An isoleucine on a beta strand of the target, a Tox-PAAR-like domain-containing protein, lies where a strand and a helix of a 92-residue minibinder converge. Nearby are a glutamate and a patch of prolines and aromatic rings.

The target sequence is MATNLIARRDGGWVVISKVPDVCLTFIGAIPVPVPYPVFASLQPAQQTTTNVNVNGDPIVVFDSSFVPMTQGGEAGTQGGIMSGTTAQKTRPLQHSNTVKCQGKFIVRAEDLFSMNGP

The binder starts as SSYFDLRVTADPNNPADRRAARRIARALRDGGADDRDNDRDDRDDRDDDRDGPNVAVVFNINTPRGLRKALRLMARGSRGAREYMKRELGLQ

Predicted structure:
Amino acid sequence: MATNLIARRDGGWVVISKVPDVCLTFIGAIPVPVPYPVFASLQPAQQTTTNVNVNGDPIVVFDSSFVPMTQGGEAGTQGGIMSGTTAQKTRPLQHSNTVKCQGKFIVRAEDLFSMNGP
Amino acid sequence: SSYFDLRVTADPNNPADRRAARRIARALRDGGADDRDNDRDDRDDRDDDRDGPNVAVVFNINTPRGLRKALRLMARGSRGAREYMKRELGLQ
Repeated sequence: MATNLIARRDGGWVVISKVPDVCLTFIGAIPVPVPYPVFASLQPAQQTTTNVNVNGDPIVVFDSSFVPMTQGGEAGTQGGIMSGTTAQKTRPLQHSNTVKCQGKFIVRAEDLFSMNGP
Repeated sequence: SSYFDLRVTADPNNPADRRAARRIARALRDGGADDRDNDRDDRDDRDDDRDGPNVAVVFNINTPRGLRKALRLMARGSRGAREYMKRELGLQ
């Protein structure tokens, strides 16, 4: 199996945090800091390619594509409330060094993403 | 969809998109974009320890290898949560 498949807007592409996020979790009435994995599907990705598709799905590209809301361990500072004035986004941090689509580099399986950033 | 049916399509009226589609199709047949093993920034795995919880890895879980790797990473996070609860809260 090739491991360098190209990331696309598809529910089978999942971004998973390398380090769990620590969130307050109530055990009874006591708030306890508990580490949670954080993940997001690429299904709701935006600013993907247009009219270039893989298996019918638009391609995720660096310096453009993002997922507007992180899912999974959403327990932010108090029960998963997103902080900040801008919607939190998940975006590629790495990309192919050689393959572009529509002027932007494609993103490979196992490339890094930032989660919950600007 | 199945990875055996990988199809790359482009607007037939856009030559640049058709060229990109051909390059992508070639990369998929040849095992990808070919350049991750040659990280020229000399960033090693220890830099991952400094990324904090905002850094993540993407996997294609429709493939056996991608699913296996995704599950391992998810289990690592869940194990961390379980170990924390055991240590700090006395839960098991």

Structures and changes in binding alike come from computation here, and none is measured. The isoleucine is target I16, and the glutamate is target E110. Mutations are always in the binder, and each step is compared with the parent, the best design up to that point.

What happens with D5M, R36G, K69Y and A81I? The set is expected to reduce affinity. Glycine strips binder position 36 of its packing against target R108 and its hydrogen bond to the target A109 backbone. Tyrosine at 69 cannot keep the salt bridge to target E110, although binder R65 forms one. Isoleucine at 81 merely meets target P35, as alanine does, so the lost polar contacts may be the cost.

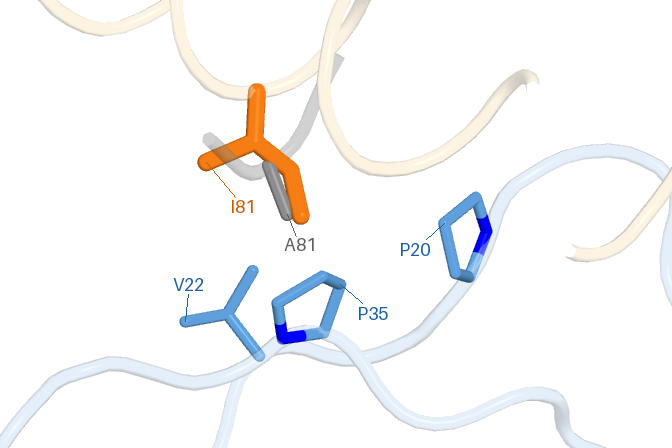
A81I beside target P20, V22 and P35, with the old side chain gray, the new one orange and target residues blue. Here and below, any dashes link polar atoms that lie close in one sampled model; the text follows the consensus of the predictions, so the two can differ.

How do A20L and L73Y fare? These helix mutations are expected to reduce affinity. Both reach further: leucine adds target Q102 to C101, while tyrosine extends from target I16 to S17 and K18. However, binder D17 loses its hydrogen bond to target Q102, and binder A81 leaves target P35, suggesting that the added bulk unsettles other contacts.

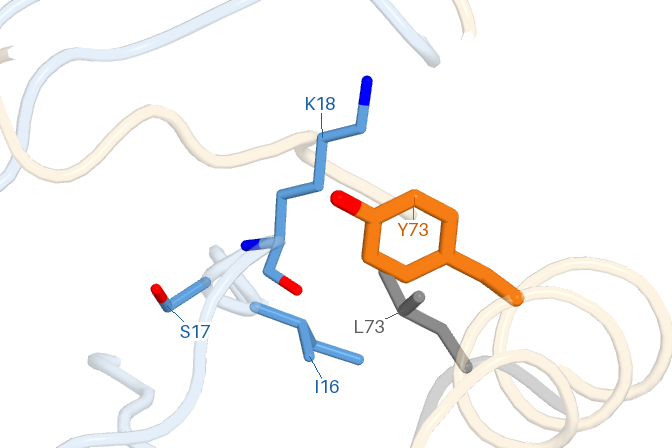
L73Y with target I16, S17 and K18.

What comes of D5N with F59L? The pair is expected to enhance affinity and is carried forward. Binder position 5 only grazes target N55 either way. On the binder's second strand, leucine keeps the backbone bond to target V14 but gives up packing against target I16. Elsewhere, binder R65 pairs with target E110, binder R76 reaches target P20, and binder S78 bonds to the target P35 backbone. The smaller residue may let its surroundings settle, though neither mutation is tested alone.

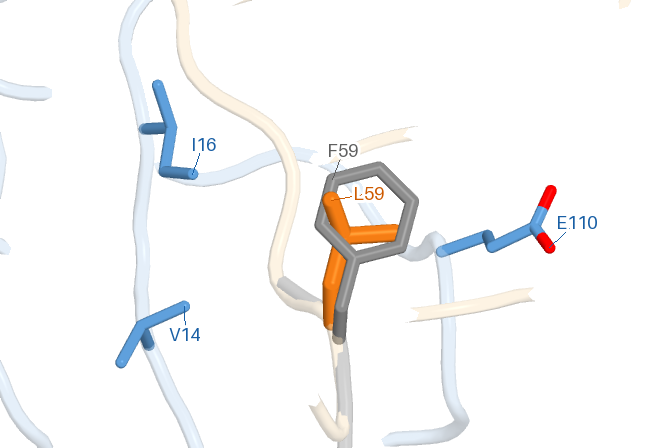
F59L among target V14, I16 and E110.

Where do Y3L, D17E, N60M and K69V lead? This step is expected to reduce affinity sharply, and the binder can no longer be placed reliably. In the parent, binder D17 and N60 hydrogen-bond to target Q102 and N4 respectively, and binder K69 pairs with target E110. Nonpolar side chains at 60 and 69 would forfeit those two links, a plausible but unconfirmed cause.

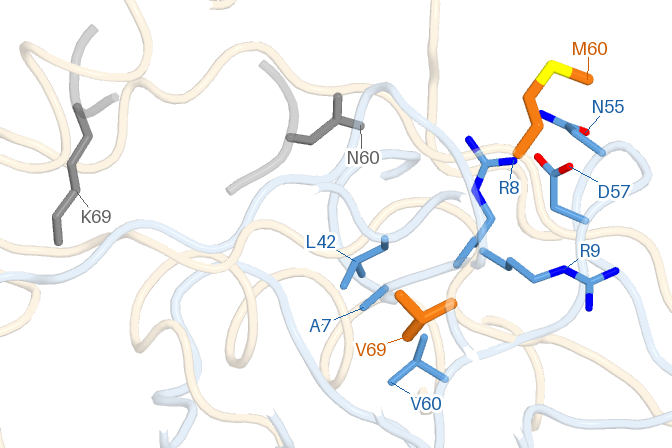
N60M and K69V laid onto the parent's pose, near target A7, R8, R9 and L42.

What about T9L and A20E? Together they are expected to reduce affinity, and the binder shifts. Position 9 on its first strand trades backbone pairing with target N53 for target T98, while binder R7 moves from target N55 to K100. The new glutamate leaves target C101 and forms a salt bridge with target R108. The original strand pairing appears to be the better arrangement.

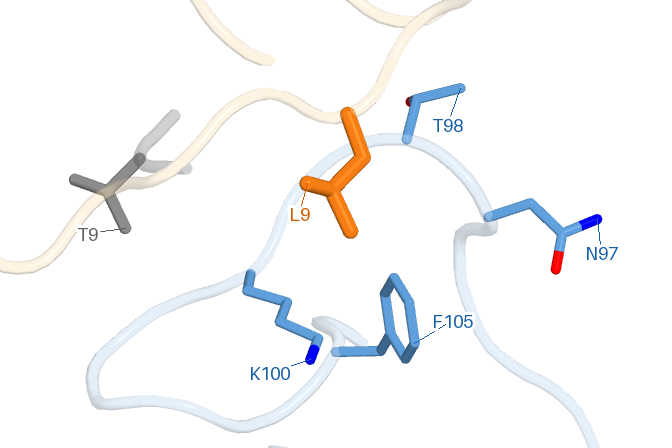
T9L with target N97, T98, K100 and F105.

How does the binder respond to K69R and A81Q? Affinity is expected to stay about the same, so the parent is kept. Arginine preserves the salt bridge to target E110 but sits near the like charge of target K18. Glutamine adds contact with target P37 and bonds to the target P35 backbone, while binder S78 loses its bond there. Gains and losses seem to cancel.

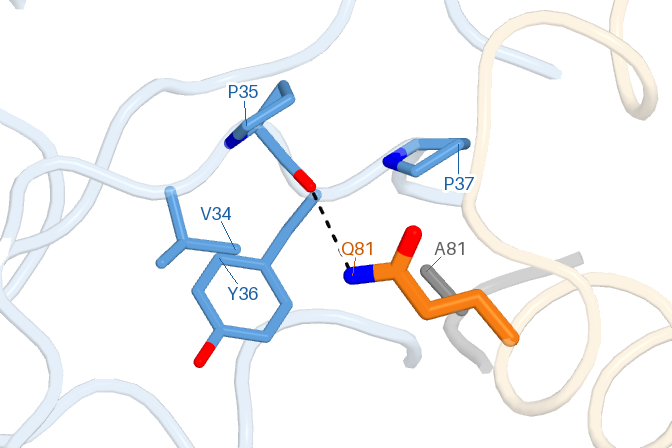
A81Q alongside target V34, P35, Y36 and P37.

What follows from R46M, V58L, S78L and Y84M? The combination is expected to reduce affinity. Leucine at strand position 58 adds target A7 and W13, and binder position 46 stays off the interface. But the binder loop at 78 loses its backbone bond to target P35, and methionine at 84 exchanges tyrosine's contacts with target F39 and E74 for packing on P35. Those losses may outweigh the fuller strand packing.

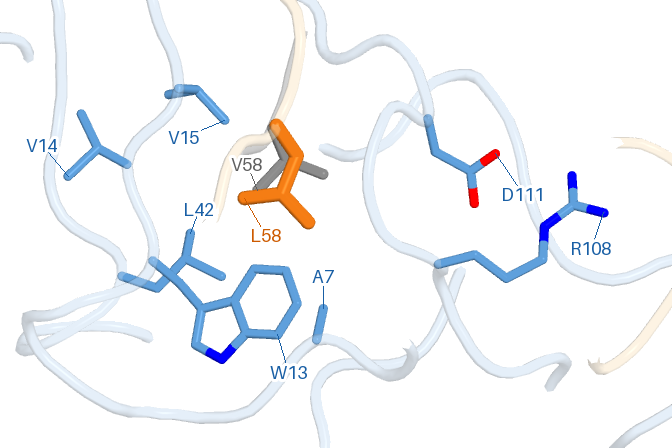
V58L among target A7, W13, V15 and L42.

What do N62M and L89E do? They are expected to reduce affinity. Binder position 62 only brushes target G12 before and after. On the binder's fourth helix, L89 rests against target V14 and F39, whereas glutamate finds no lasting partner. Losing this hydrophobic contact is the likelier cause.

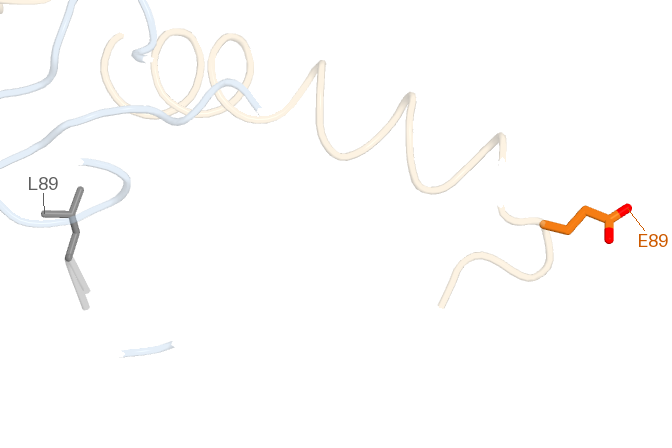
L89E, with no target residue close enough to be drawn.

And D17F with L89Q? This pairing is expected to reduce affinity greatly. The binder shifts, with position 17 leaving target V52 and Q102 for target F39 and S41. Glutamine at 89 loses leucine's hold on target V14 and F39, and binder R7 unpairs from target N55. The phenylalanine's new contacts apparently cannot make up for the displaced interface.

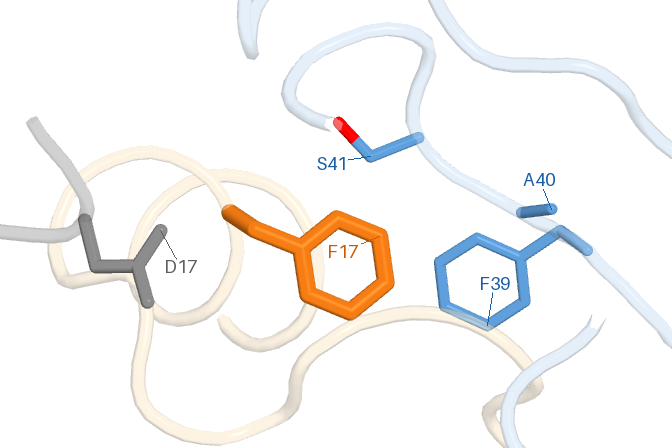
D17F with target F39, A40 and S41.

What is the effect of L6N, A20E, A33Q and A81W? These mutations are expected to enhance affinity, and all pass into the new parent. Where alanine at 81 touches only target Y36, tryptophan also covers target P37, F39 and G72 and bonds to the P37 backbone. A broad ring with a hydrogen-bond donor suits such a surface. Asparagine at 6 trades packing on target T3 for bonds to the backbone of target N4 and I6. Position 20 swaps target C101 for a bond to the target Q102 backbone, while position 33 loses its bond to target S96. No single mutation can take the credit, and A20E's different behavior alongside T9L suggests that context matters.

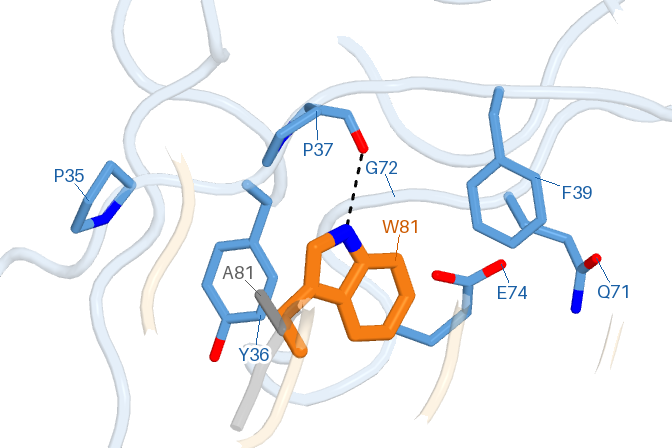
A81W with target Y36, P37, F39 and G72.

How do V57T and A70W compare with this parent? The step is expected to reduce affinity. Threonine keeps the strand pairing with target I16 and replaces packing on target E110 with a bond to its backbone. Tryptophan at 70 reaches target V14, I16 and F39, where alanine hardly makes contact. Yet binder W81 loses target Y36 and its bond to target P37, so the two rings may compete for room.

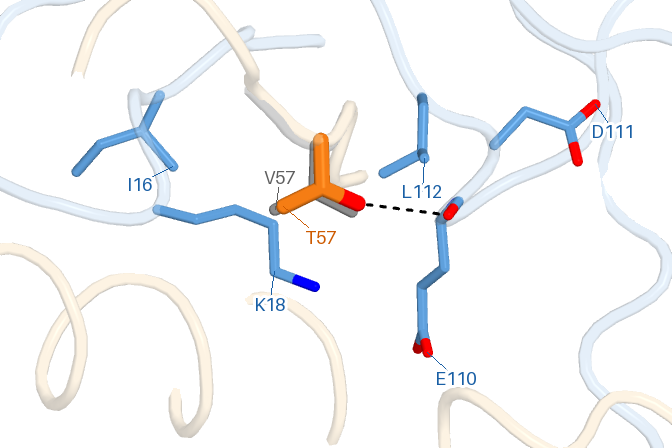
V57T near target I16, K18 and E110.

What if the mutations are D34Y, A56Y, R76W and Y84Q? As a group, they are expected to reduce affinity. Tyrosine at 56 adds target V15, S17 and V38, while tyrosine at 34 makes no stable contact. Tryptophan at 76 lacks arginine's bond to the target K18 backbone, and glutamine at 84 gives up target F39 and Q71. Extra strand packing seems a poor exchange for those helix contacts.

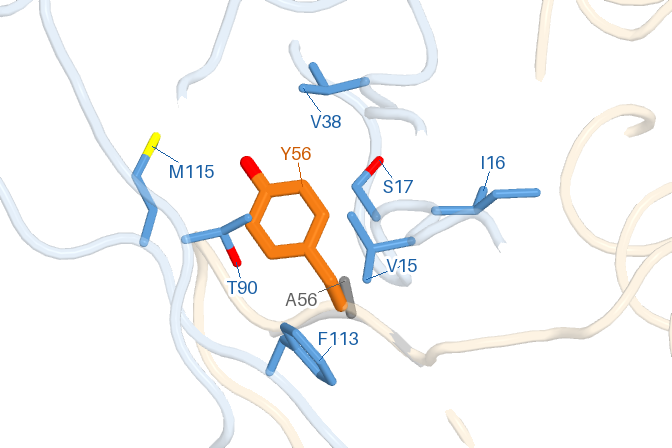
A56Y among target V15, I16, S17, V38 and M115.

What do D35E and M85F bring? The two are expected to reduce affinity. Glutamate retains the binder loop's salt bridge to target R108, moving its hydrogen bonding from target N97 to S96 and T98. Phenylalanine loses methionine's packing against target I16, P37 and F39, perhaps because a rigid ring cannot follow the flexible chain's path.

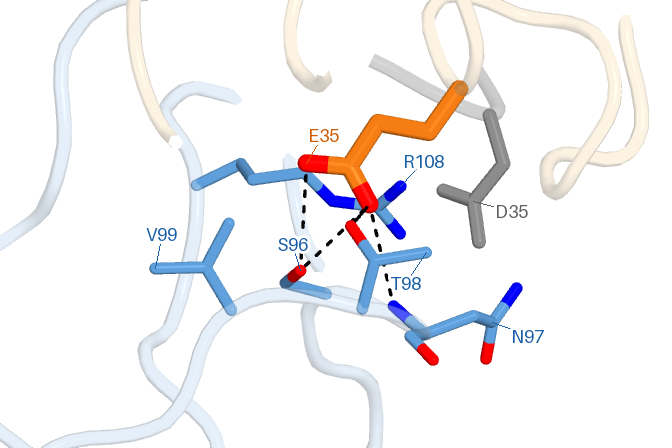
D35E with target S96, N97, T98 and R108.

How does M85F behave with N54G instead? This version is also expected to reduce affinity. Glycine keeps the backbone bond to target M115, but phenylalanine again leaves methionine's site, now touching target P33. The repeated loss points toward M85F, without isolating it.

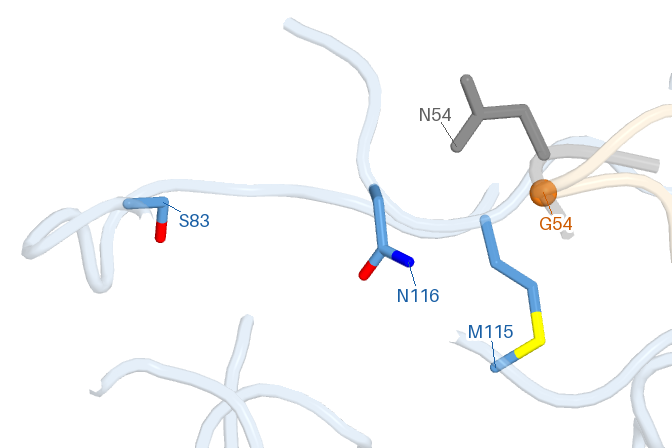
N54G beside target S83, M115 and N116.

What results from G32R, D45E, N54M and L89F? They are expected to reduce affinity by a wide margin. Binder positions 32 and 45 offer little contact, and methionine at 54 adds packing on target M115 and N116. Phenylalanine at 89 loses target V14 and F39, so hydrophobicity alone seems insufficient there. The binder also shifts, breaking links from its N5 and N6 to target N55 and N4. The contacts do not reveal which mutation moves it.

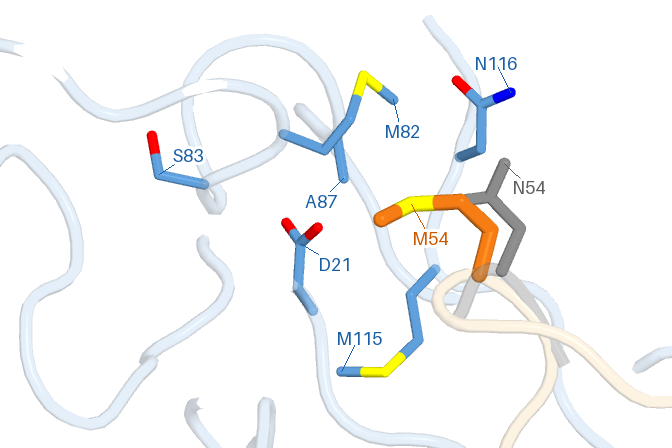
N54M with target D21, M82, M115 and N116.

How do N5H, N6R, D17E and A56V play out? This set is expected to reduce affinity. Binder positions 5 and 6 roughly swap partners, histidine bonding to target I6 and arginine to target N55. Glutamate gains a bond to target Q102, and valine adds packing on target V15, S17 and F113. Farther off, binder Y84 loses target Q71 and binder M85 loses target I16. With so much gained, the contacts give no clear explanation.

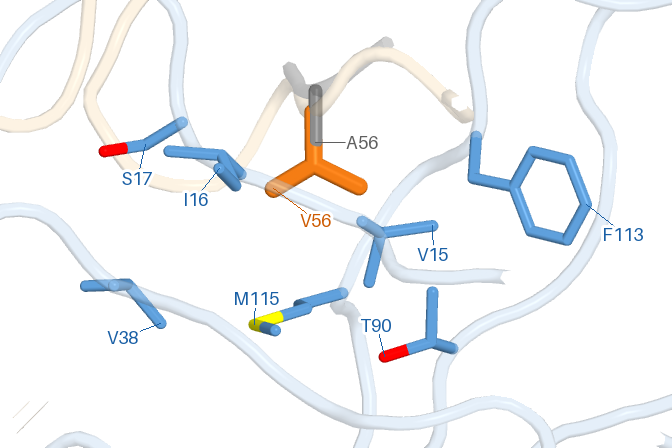
A56V among target V15, I16, S17, F113 and M115.

What happens when N54G accompanies I61L? The mutations are expected to reduce affinity. They flank the binder's second strand and keep their backbone bonds to target M115 and G12. Leucine, however, loses isoleucine's packing on target G12, and binder P53 leaves target D21. A looser loop at one end or a poorer fit at the other could be responsible.

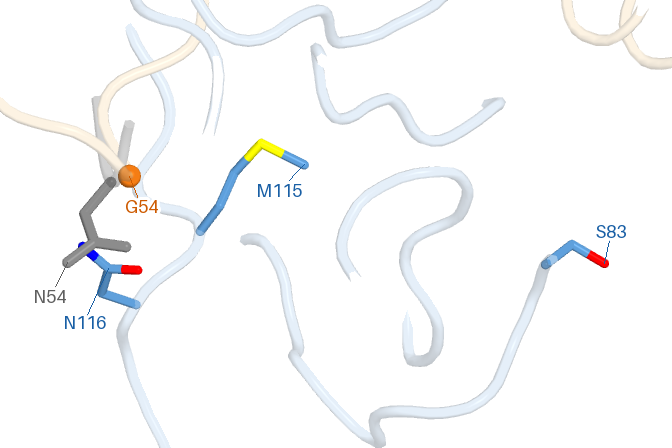
N54G near target S83, M115 and N116.

What about N6V, R7L, V55I and V57F? Taken together, they are expected to reduce affinity. The larger strand residues both gain target K18, and phenylalanine also reaches target L112. But valine at 6 cannot make asparagine's side-chain bonds to target N4 and I6, and the binder shifts, pairing position 7 with target K100 instead of N55. The same slip accompanies T9L with A20E and may again be the cost.

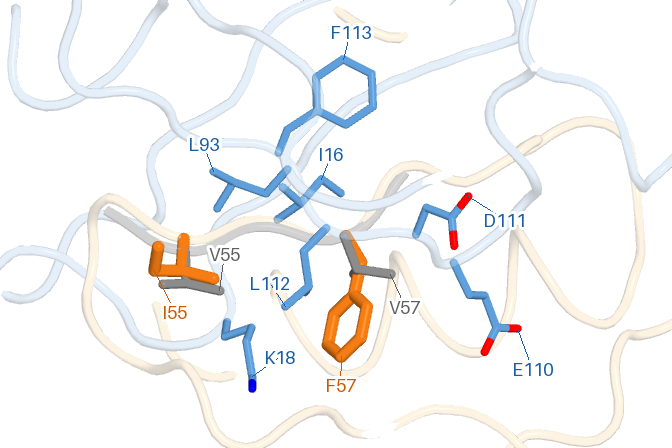
V57F and V55I with target I16, K18, E110 and L112.

The best design overall carries D5N, L6N, A20E, A33Q, F59L and A81W. These are expected to enhance affinity greatly over the start, and the interface is modelled with confidence.

Its sequence is SSYFNNRVTADPNNPADRREARRIARALRDGGQDDRDNDRDDRDDRDDDRDGPNVAVVLNINTPRGLRKALRLMARGSRGWREYMKRELGLQ

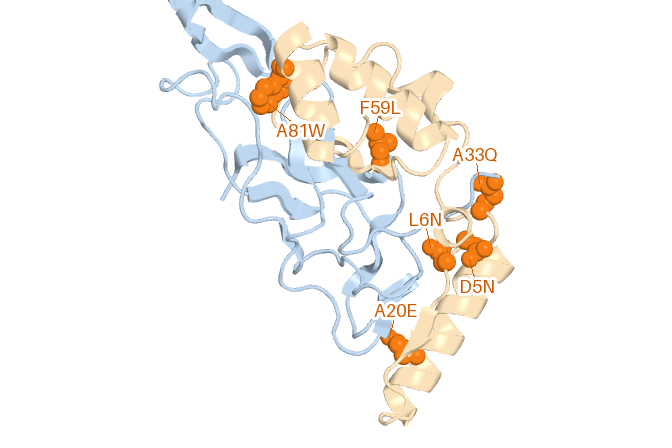
The final complex, with the target pale blue, the binder pale orange and side chains that differ from the start as orange spheres.

What, then, does this target want from a binder? The predictions favor a backbone-bonded stretch at binder positions 54 to 61, running between target G12 to K18 and target E110 to M115. Compact nonpolar side chains suit it: valine at 55, 57 and 58, alanine at 56, leucine at 59 and isoleucine at 61. Designs that enlarge 55 through 58 gain contacts but fare worse, always with other mutations present. A second pairing joins binder positions 7, 9 and 11 to target N55, N53 and N51, with asparagine at 6 bonding to nearby target backbone.

Around target P37 and F39, the predictions favor a helix bearing tryptophan at 81, tyrosine at 84, flexible methionine at 85 and leucine at 89. They also favor positive residues at binder 65 and 69 facing target E110, an acid at 35 facing target R108, and arginine at 76 bonding to the target K18 backbone. They weigh against phenylalanine at 85, polar or aromatic replacements at 89, and combinations that pull the binder's first strand away from its partner.